# Substitutions in a minibinder against a Vibrionaceae protein-tyrosine-phosphatase

The starting design was a 93-residue minibinder that laid its second and third helices against a protein-tyrosine-phosphatase from Vibrionaceae, on a surface made largely of loops. All structures and binding outcomes described here were computed, and none was measured in an experiment.

Target sequence: MFKRILVVCTGNICRSPIAEALLKKLLPELVIESAGTAVTKSNLTDAPAHPYSEQICTENHLDISDHNARQLSPELCDGFDLILVMSHEHIEEVALLSPGSRGKTMLIGQWIGLGDIEDPILKPKTSFDTLYQTLFRATNTWAKKLS

Starting design: SEFDVGLPPEEKAEREKRRKAIIEEFKKLGKELAPYLEGLPEDPARANTAFFNAILYAHVENPPKAEERQGAVDPFRQLFKQAVADTREELRQ

Structure prediction before any mutation:
Amino acid sequence: MFKRILVVCTGNICRSPIAEALLKKLLPELVIESAGTAVTKSNLTDAPAHPYSEQICTENHLDISDHNARQLSPELCDGFDLILVMSHEHIEEVALLSPGSRGKTMLIGQWIGLGDIEDPILKPKTSFDTLYQTLFRATNTWAKKLS
Amino acid sequence: SEFDVGLPPEEKAEREKRRKAIIEEFKKLGKELAPYLEGLPEDPARANTAFFNAILYAHVENPPKAEERQGAVDPFRQLFKQAVADTREELRQ
């Protein structure tokens, strides 16, 4: 039985804060947290969510205003039962950081027929609407699987 | 950088030269864009600064060649200005 789920993207400001909020709403009895693979390198430590991630969450009645970006570590990986990532590249990054975590690392889009969920960082605001809808579908399907 | 894995030493060195040039370009851009954040509350200002930092990281990790770079900064400048404008509009509501 999975009790602790970690959601991972690159910067921990665009994708994973949305997915974290969605999963917390769907699975209120579980511990849901998020982290990023390149937060320190990107100078994003403790950063709030991206403005468009915050806006799309607010429009959908989710509050991520308290989000603080943090760097993924081996200790974080070890502390969670399931690690949900956005892309195949993230799977490899997690495995390099924590080799024992490969067996509990899966794509968040696994059940909706998507391979990778793209980083919206270089894309317009409309891409964040699409991102939200994709993560909504992905997290709802995961919640059914984990129930 | 993972994008440099397997490249000849000459090519790695050329990419590092591009990275340094990109960082200097973004320092200038950061100074140009900083006034757009004036008057924002602390958390919205920090969120838009984080957006800038993430864009810089994307360009540093896989640095475009000089001939490709001409159009890279202008779209980002517009994306940043629009994000700040949208932030201000959200706060008015």

Helix 2 made most of the contacts. Its Arg46 and Ala47 sat against target Pro48, its Phe51, Ala54 and Ile55 gathered around target Ile121, and its Asn53 and Tyr57 met the target stretch from Ala38 to Asn43. Helix 3 ran across target Leu122, Tyr52 and Gln55. Each mutant was made from, and compared with, the best design up to that point, called the parent.

## D43K + E90V

Binder Asp43, on helix 2, only grazed target Pro48, while binder Glu90, on helix 3, rested against target Gln55. Changing both gave a predicted gain, and this mutant became the parent.

Lys43 lay against target Pro48, hydrogen-bonded to the backbone of Ser65 and formed a salt bridge with Asp66. Val90 kept the contact with target Gln55, and binder Leu79 now reached target Lys123 and Pro124. Removing a negative charge near target Asp66 may have helped, but neither substitution was tested alone.

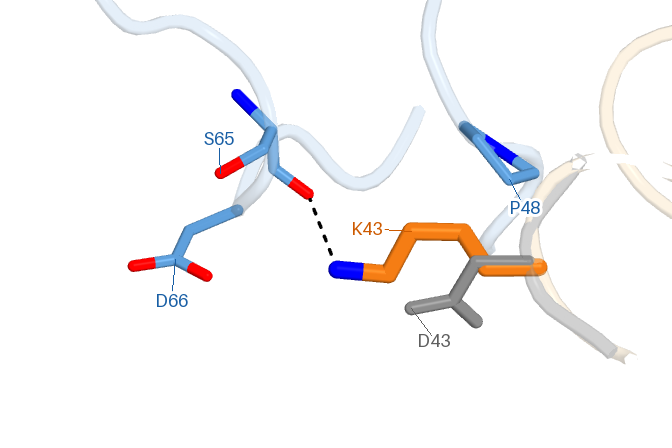
D43K, with the old side chain in gray, the new one in orange, and target Pro48, Ser65 and Asp66 in blue. Each close-up shows one of several predicted models, with close polar atoms joined by dashes; a bond that most other predictions lack is treated as absent in the text.

## K43H + I55A

This mutant replaced binder Lys43, the partner of target Asp66, and shortened binder Ile55, which leaned on target Ile121 and Leu122. Predicted binding was much weaker, and the parent stayed.

His43 kept the contacts with target Pro48 and Ser65 but exchanged the salt bridge for a hydrogen bond to target Glu54. Ala55 scarcely reached the target, and binder Asp86 lost its hydrogen bond to target Tyr52. This pair alone could not show which substitution was responsible.

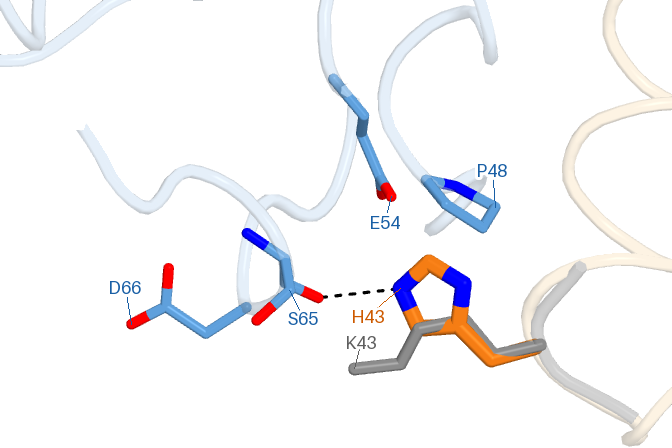
K43H beside target Pro48, Glu54, Ser65 and Asp66.

## D86E

Binder Asp86, on helix 3, lay against target Tyr52 and hydrogen-bonded to it. With glutamate there, the mutant underperformed in silico and was set aside.

Glu86 still touched the tyrosine, but the hydrogen bond was gone. Since the charge was unchanged, the likely cause was geometry, with the extra methylene carrying the carboxylate out of position.

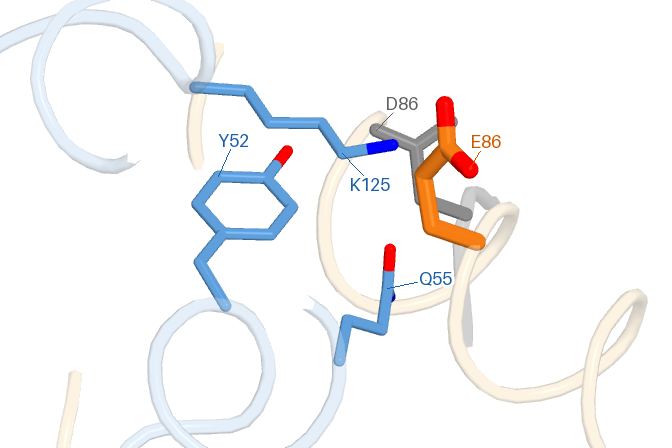
D86E with target Tyr52, Gln55 and Lys125.

## I55A

Here binder Ile55, in contact with target Ile121 and Leu122, was cut back to alanine on its own. The mutant was superior by the score and became the parent, now carrying D43K + I55A + E90V.

Ala55 only brushed those two residues, but binder Ala58 and His59 settled onto target Leu122. Binder Glu2, in the N-terminal loop, left the like charges of target Glu89 and Glu93 and paired with target Lys41. A smaller side chain may have let this part of helix 2 seat more closely. The result also suggested that the earlier loss with K43H + I55A came from the histidine or from the combination.

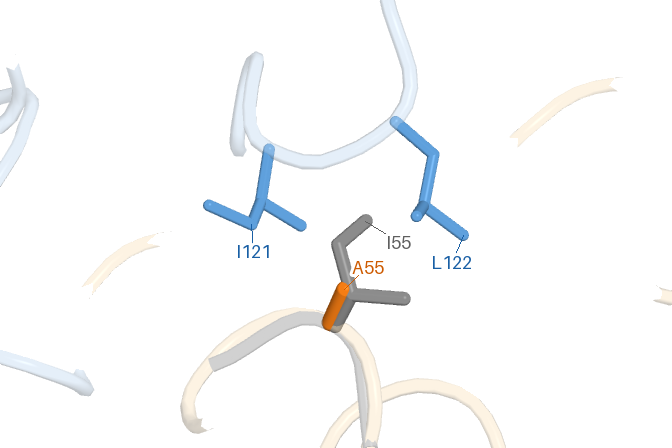
I55A opposite target Ile121 and Leu122.

## A50W + F51L

On helix 2, Ala50 lay at the edge of contact with target Ile13, Leu44, Ala47 and Pro48, and its neighbor Phe51 pressed on target His50 and Ile121. The double substitution brought a large predicted loss and was dropped.

Trp50 met target Leu44, Ala47 and Pro48, while Leu51 kept target His50 but gave up Ile121 for Pro51. Binder Asn53 lost its hydrogen bond to target Asn43, and binder Tyr57 left target Ala38. The indole may have crowded the interface, the phenyl ring may have been missed, or both.

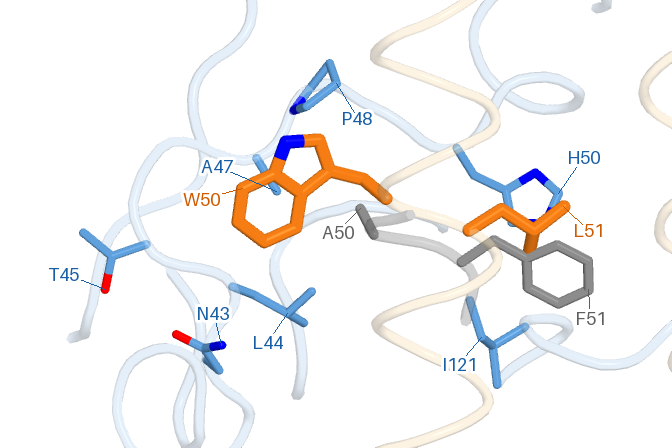
A50W + F51L among target Asn43, Leu44, Ala47, Pro48, His50 and Ile121.

## L79Y

Binder Leu79, on helix 3, covered target Leu122, Lys123 and Pro124. Tyrosine left predicted binding about the same, so the parent was retained.

Tyr79 touched target Lys123 and Pro124 but not Leu122, and binder Asp86 gained a salt bridge with target Lys125. This loop apparently left room for a larger side chain without rewarding it.

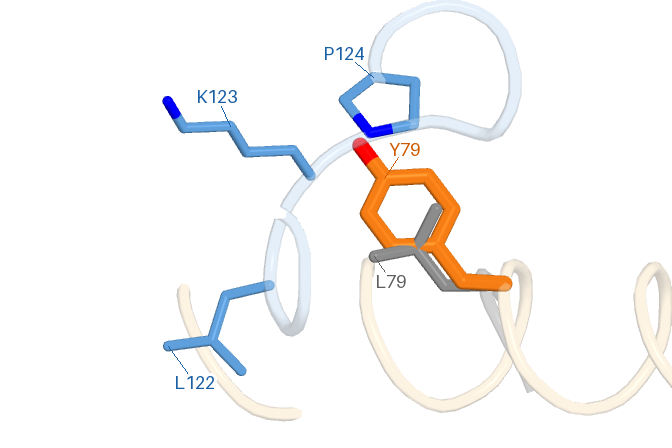
L79Y against target Leu122, Lys123 and Pro124.

## R46E

Binder Arg46 hydrogen-bonded to the backbone of target Asp46 and lay along target Pro48. The charge reversal was far inferior by the score and was not kept.

Glu46 found no lasting contact, the binder shifted, and its Lys43 lost the bonds to target Ser65 and Asp66. A glutamate side chain cannot replace arginine as a hydrogen-bond donor and may also have been repelled by target Asp46, so the substitution probably removed an anchor.

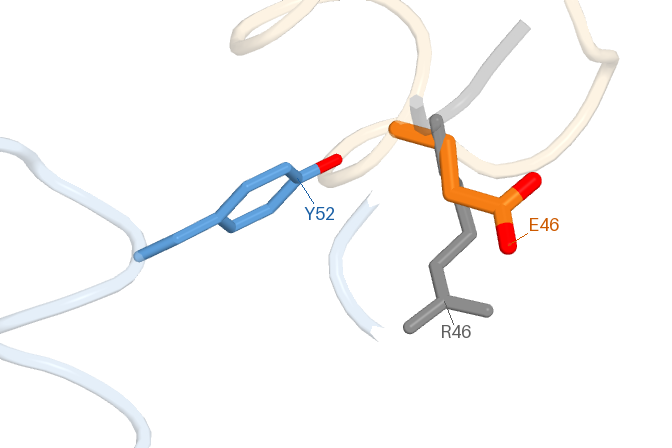
R46E, with the old binder laid onto the new pose and target Tyr52 drawn.

## A47I

The methyl group of binder Ala47 sat against target Pro48 and Pro51. Isoleucine was expected to hurt binding badly, and alanine stayed.

Ile47 touched the same prolines, but the salt bridges from binder Lys43 to target Asp66 and from binder Glu2 to target Lys41 disappeared. The branched side chain was probably too bulky for such a close approach.

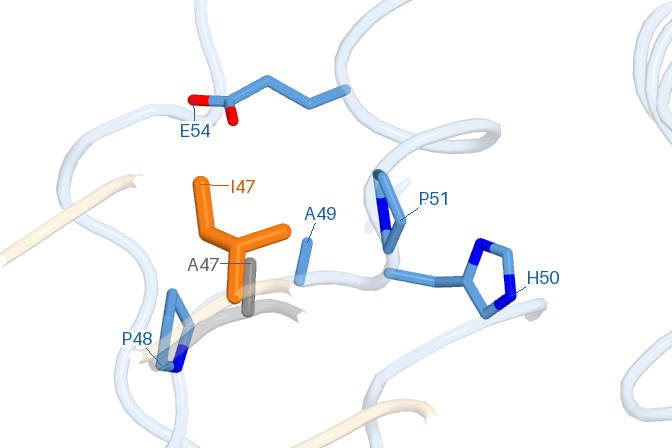
A47I near target Pro48, Ala49, His50, Pro51 and Glu54.

## N48I + H59I

Binder Asn48 made only glancing contact with target Pro51, and binder His59, farther along helix 2, rested on target Leu122. With isoleucine at both positions, the mutant was level with the parent in silico and did not replace it.

Each isoleucine reproduced the old contact. Binder Ala54 picked up target Leu44, while binder Ala58 left target Leu122 and binder Lys43 lost its salt bridge. Neither substituted position seemed to depend on a polar group.

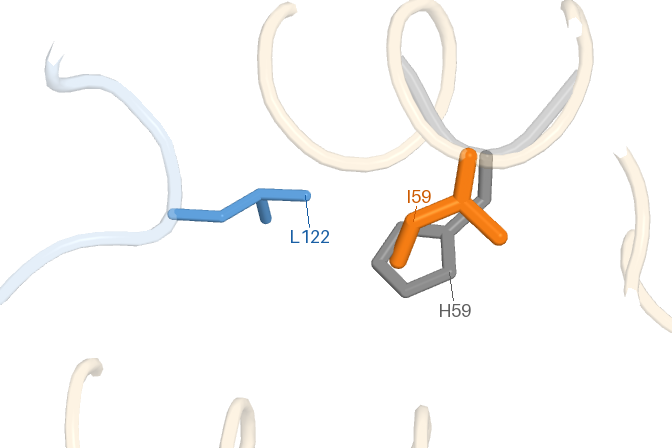
H59I next to target Leu122.

## H59Y + L79F

Binder His59 and Leu79 both touched target Leu122, with the leucine also spanning target Lys123 and Pro124. These two aromatic substitutions made no clear predicted difference, and the parent stood.

Tyr59 and Phe79 kept the same partners. Binder Asp86 paired with target Lys125, while binder Glu2 parted from target Lys41. The rings likely offered the loop much the same nonpolar cover as before.

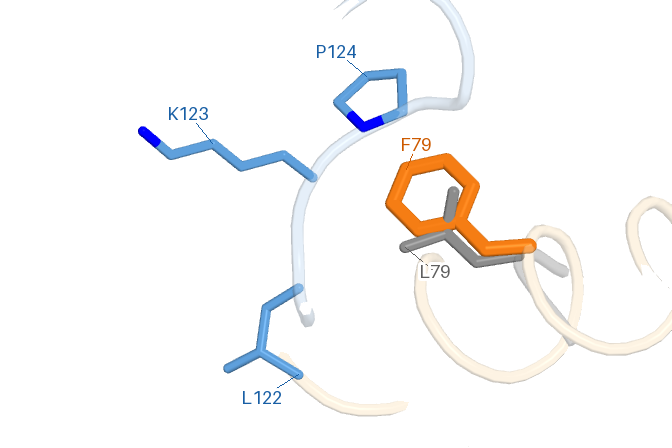
L79F with target Leu122, Lys123 and Pro124.

## K43Y + A54Q

Binder Lys43 engaged target Pro48, Ser65 and Asp66, and binder Ala54 sat on target Ile121. The mutant was about equal by the score and was not carried forward.

Tyr43 kept target Pro48 and the backbone hydrogen bond to Ser65, without a salt bridge. Gln54 spread over target Ile13, Leu44 and Ile121 and hydrogen-bonded to Asp119, while binder Ala58 came off target Leu122. Gains and losses may have cancelled, or each substitution may have mattered little.

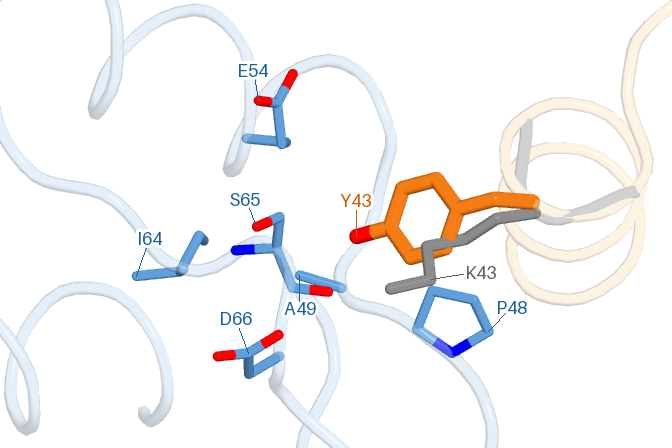
K43Y among target Pro48, Glu54, Ser65 and Asp66.

## Y57D + A83F

Binder Tyr57 lay across target Ala38, Lys41 and Ser42. On helix 3, Ala83 sat against target Tyr52 and hydrogen-bonded to it through its own backbone. Replacing both made predicted binding far weaker, so neither change was kept.

Asp57 formed a salt bridge with target Lys41 but lost Ala38. Phe83 reached target His50, Pro51 and Tyr52 without the backbone hydrogen bond, and binder Ala47 came away from target Pro48. Lost ring packing at 57 or a bulky wedge at 83 could each have accounted for the result.

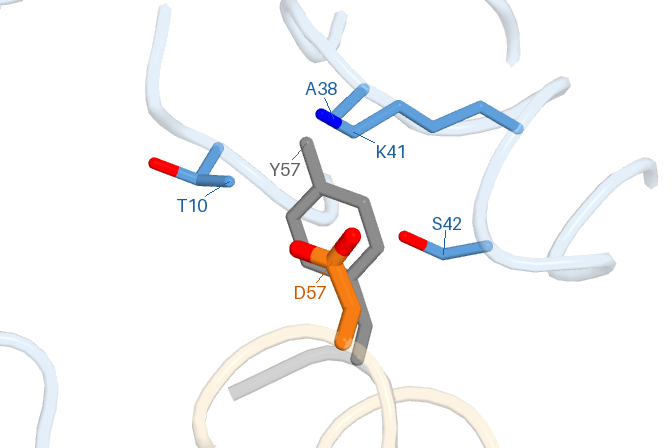
Y57D beside target Thr10, Ala38, Lys41 and Ser42.

## A47I + N48D

Binder Ala47 nestled against target Pro48 and Pro51, and binder Asn48 just skimmed the second proline. This mutant underperformed severely in silico and was discarded.

The binder could not be placed reliably on the target, so there were no new contacts to interpret. A47I had already caused a large predicted loss alone and was the likely culprit, leaving the effect of N48D unknown.

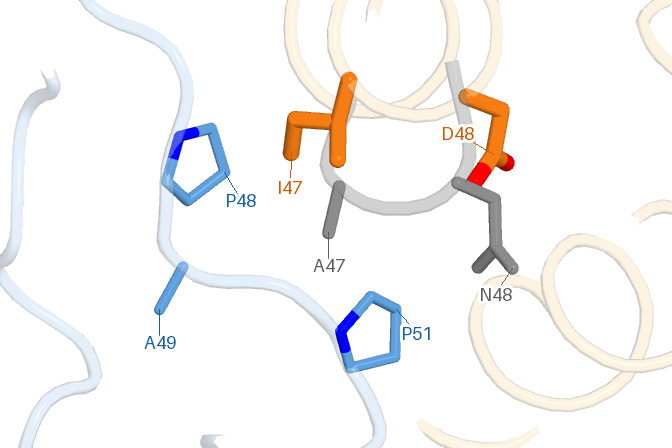
A47I + N48D with target Pro48, Ala49 and Pro51.

## R46P + N53S

Binder Arg46 and Asn53 each hydrogen-bonded to the target backbone, at Asp46 and Asn43 respectively. Substituting both produced a large predicted loss, and the parent remained.

No dependable docked arrangement emerged. Proline cannot supply the arginine's hydrogen bond and tends to disrupt helices, and serine may have been too short to stand in for asparagine. Their separate effects were unresolved.

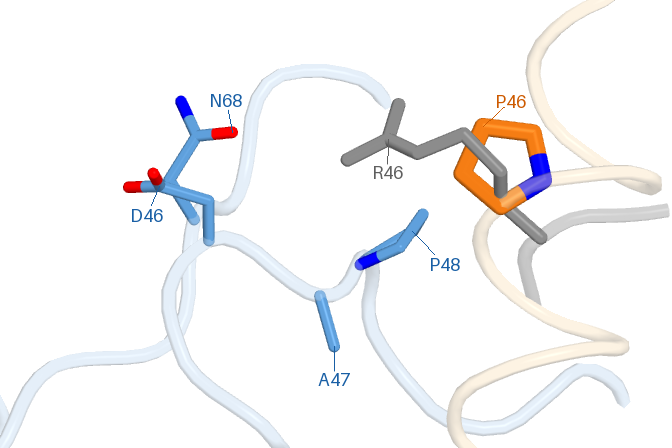
R46P near target Asp46, Ala47, Pro48 and Asn68.

## A55V + L79R

Binder Ala55 hardly met target Ile121 and Leu122, whereas binder Leu79 lay over target Leu122 through Pro124. The pair of substitutions was expected neither to help nor to hurt and was not adopted.

Val55 restored packing against target Ile121 and Leu122. Arg79 kept target Leu122 and hydrogen-bonded to the backbones of Ile121 and Lys123. Valine may have been small enough to fit, or the new hydrogen bonds may have offset a cost.

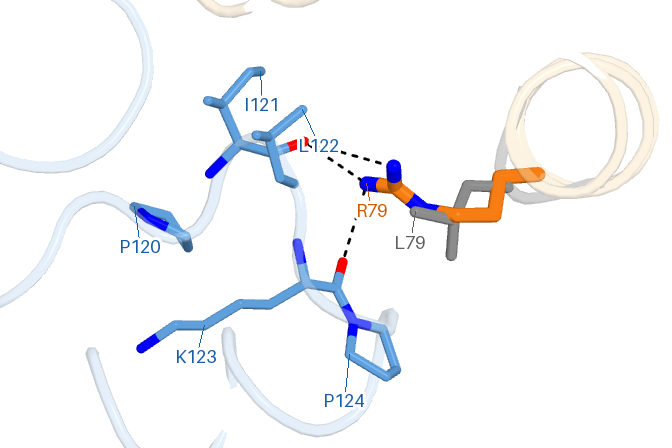
L79R along the target stretch from Pro120 to Pro124.

## Y57R

Binder Tyr57, which covered target Ala38, Lys41 and Ser42, was changed to arginine. Predicted binding was essentially unchanged, and tyrosine stayed.

Arg57 lay against target Lys41 and Ser42 and hydrogen-bonded to the lysine's backbone. That brought two positive charges together, perhaps balanced by a new salt bridge from binder Glu61 to the same lysine. A long side chain apparently could stand in for the ring.

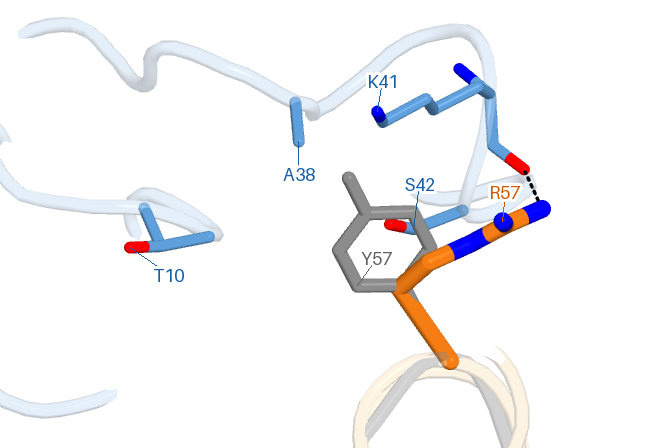
Y57R with target Thr10, Ala38, Lys41 and Ser42.

## K43N

Binder Lys43 touched target Pro48 and bonded to Ser65 and Asp66. The asparagine mutant performed about as well in silico, leaving the parent in place.

Asn43 made only faint contact with target Pro48 and Ser65, so the lysine's bonds appeared dispensable. Any benefit from D43K may therefore have come from removing the aspartate. The contacts did not explain why the mutant with histidine here had fared so poorly.

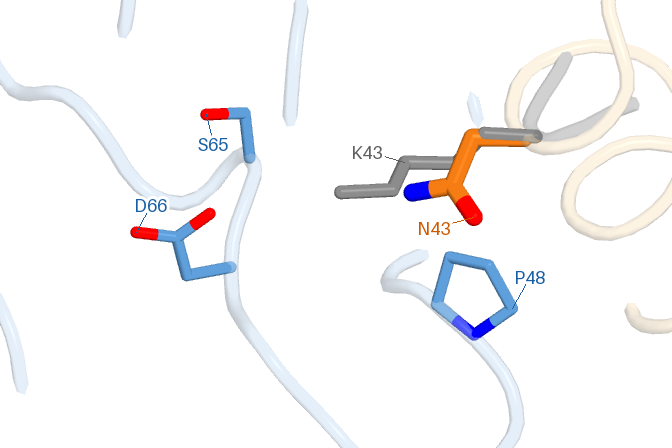
K43N beside target Pro48, Ser65 and Asp66.

## F51Y

Binder Phe51 bridged target His50 and Ile121. Adding a hydroxyl gave neither a predicted gain nor a loss, and phenylalanine was retained.

Tyr51 held both contacts, although binder Leu79 slipped off target Leu122 and binder Glu2 lost its salt bridge. The ring probably did the work, with the hydroxyl simply tolerated.

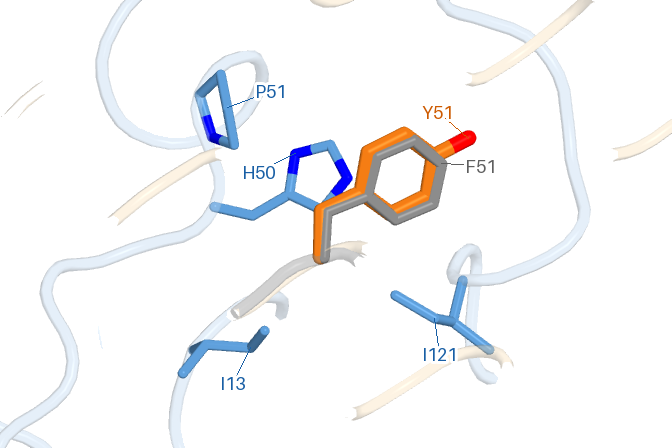
F51Y among target Ile13, His50, Pro51 and Ile121.

## D43K + I55A + E90V and what the target wants

The best design carried D43K + I55A + E90V. It was far superior to the start by the score, and its interface was predicted with confidence.

Final design: SEFDVGLPPEEKAEREKRRKAIIEEFKKLGKELAPYLEGLPEKPARANTAFFNAALYAHVENPPKAEERQGAVDPFRQLFKQAVADTREVLRQ

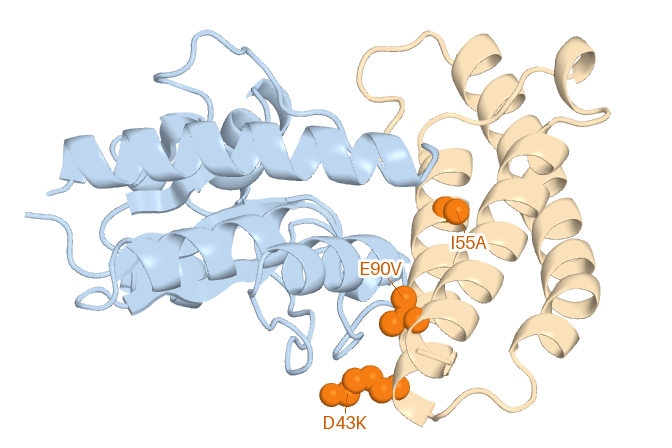
The whole final complex, with the target in pale blue, the binder in pale orange and the side chains that differ from the start as orange spheres.

The predictions favored a close fit of helix 2 against the target stretch from Asp46 to Pro51. On the binder, that meant arginine at 46 to bond to the target backbone, a small alanine at 47 against the prolines, and probably an aromatic ring at 51 between target His50 and Ile121. Alanine was preferred to isoleucine at 55, and either tyrosine or arginine served at 57. On helix 3, aspartate at 86 suited target Tyr52 better than glutamate did. Binder Ala50, Asn53 and Ala83 seemed worth keeping, as did Val90, though each was tested only in a pair.

Binder positions 59 and 79 were permissive, accepting several sizeable side chains near target Leu122, and position 43 accepted lysine, asparagine or, in a pair, tyrosine. The salt bridges from binder Glu2 and Lys43 could be lost with little predicted effect.

The predictions argued against an acid at binder position 46, bulk at 47 and a longer acid at 86. Paired substitutions also cast doubt on histidine at 43, proline at 46, aspartate at 57 and large rings at 50 or 83. Overall, they favored keeping the snug fit and well-placed hydrogen bonds over adding contacts with larger side chains.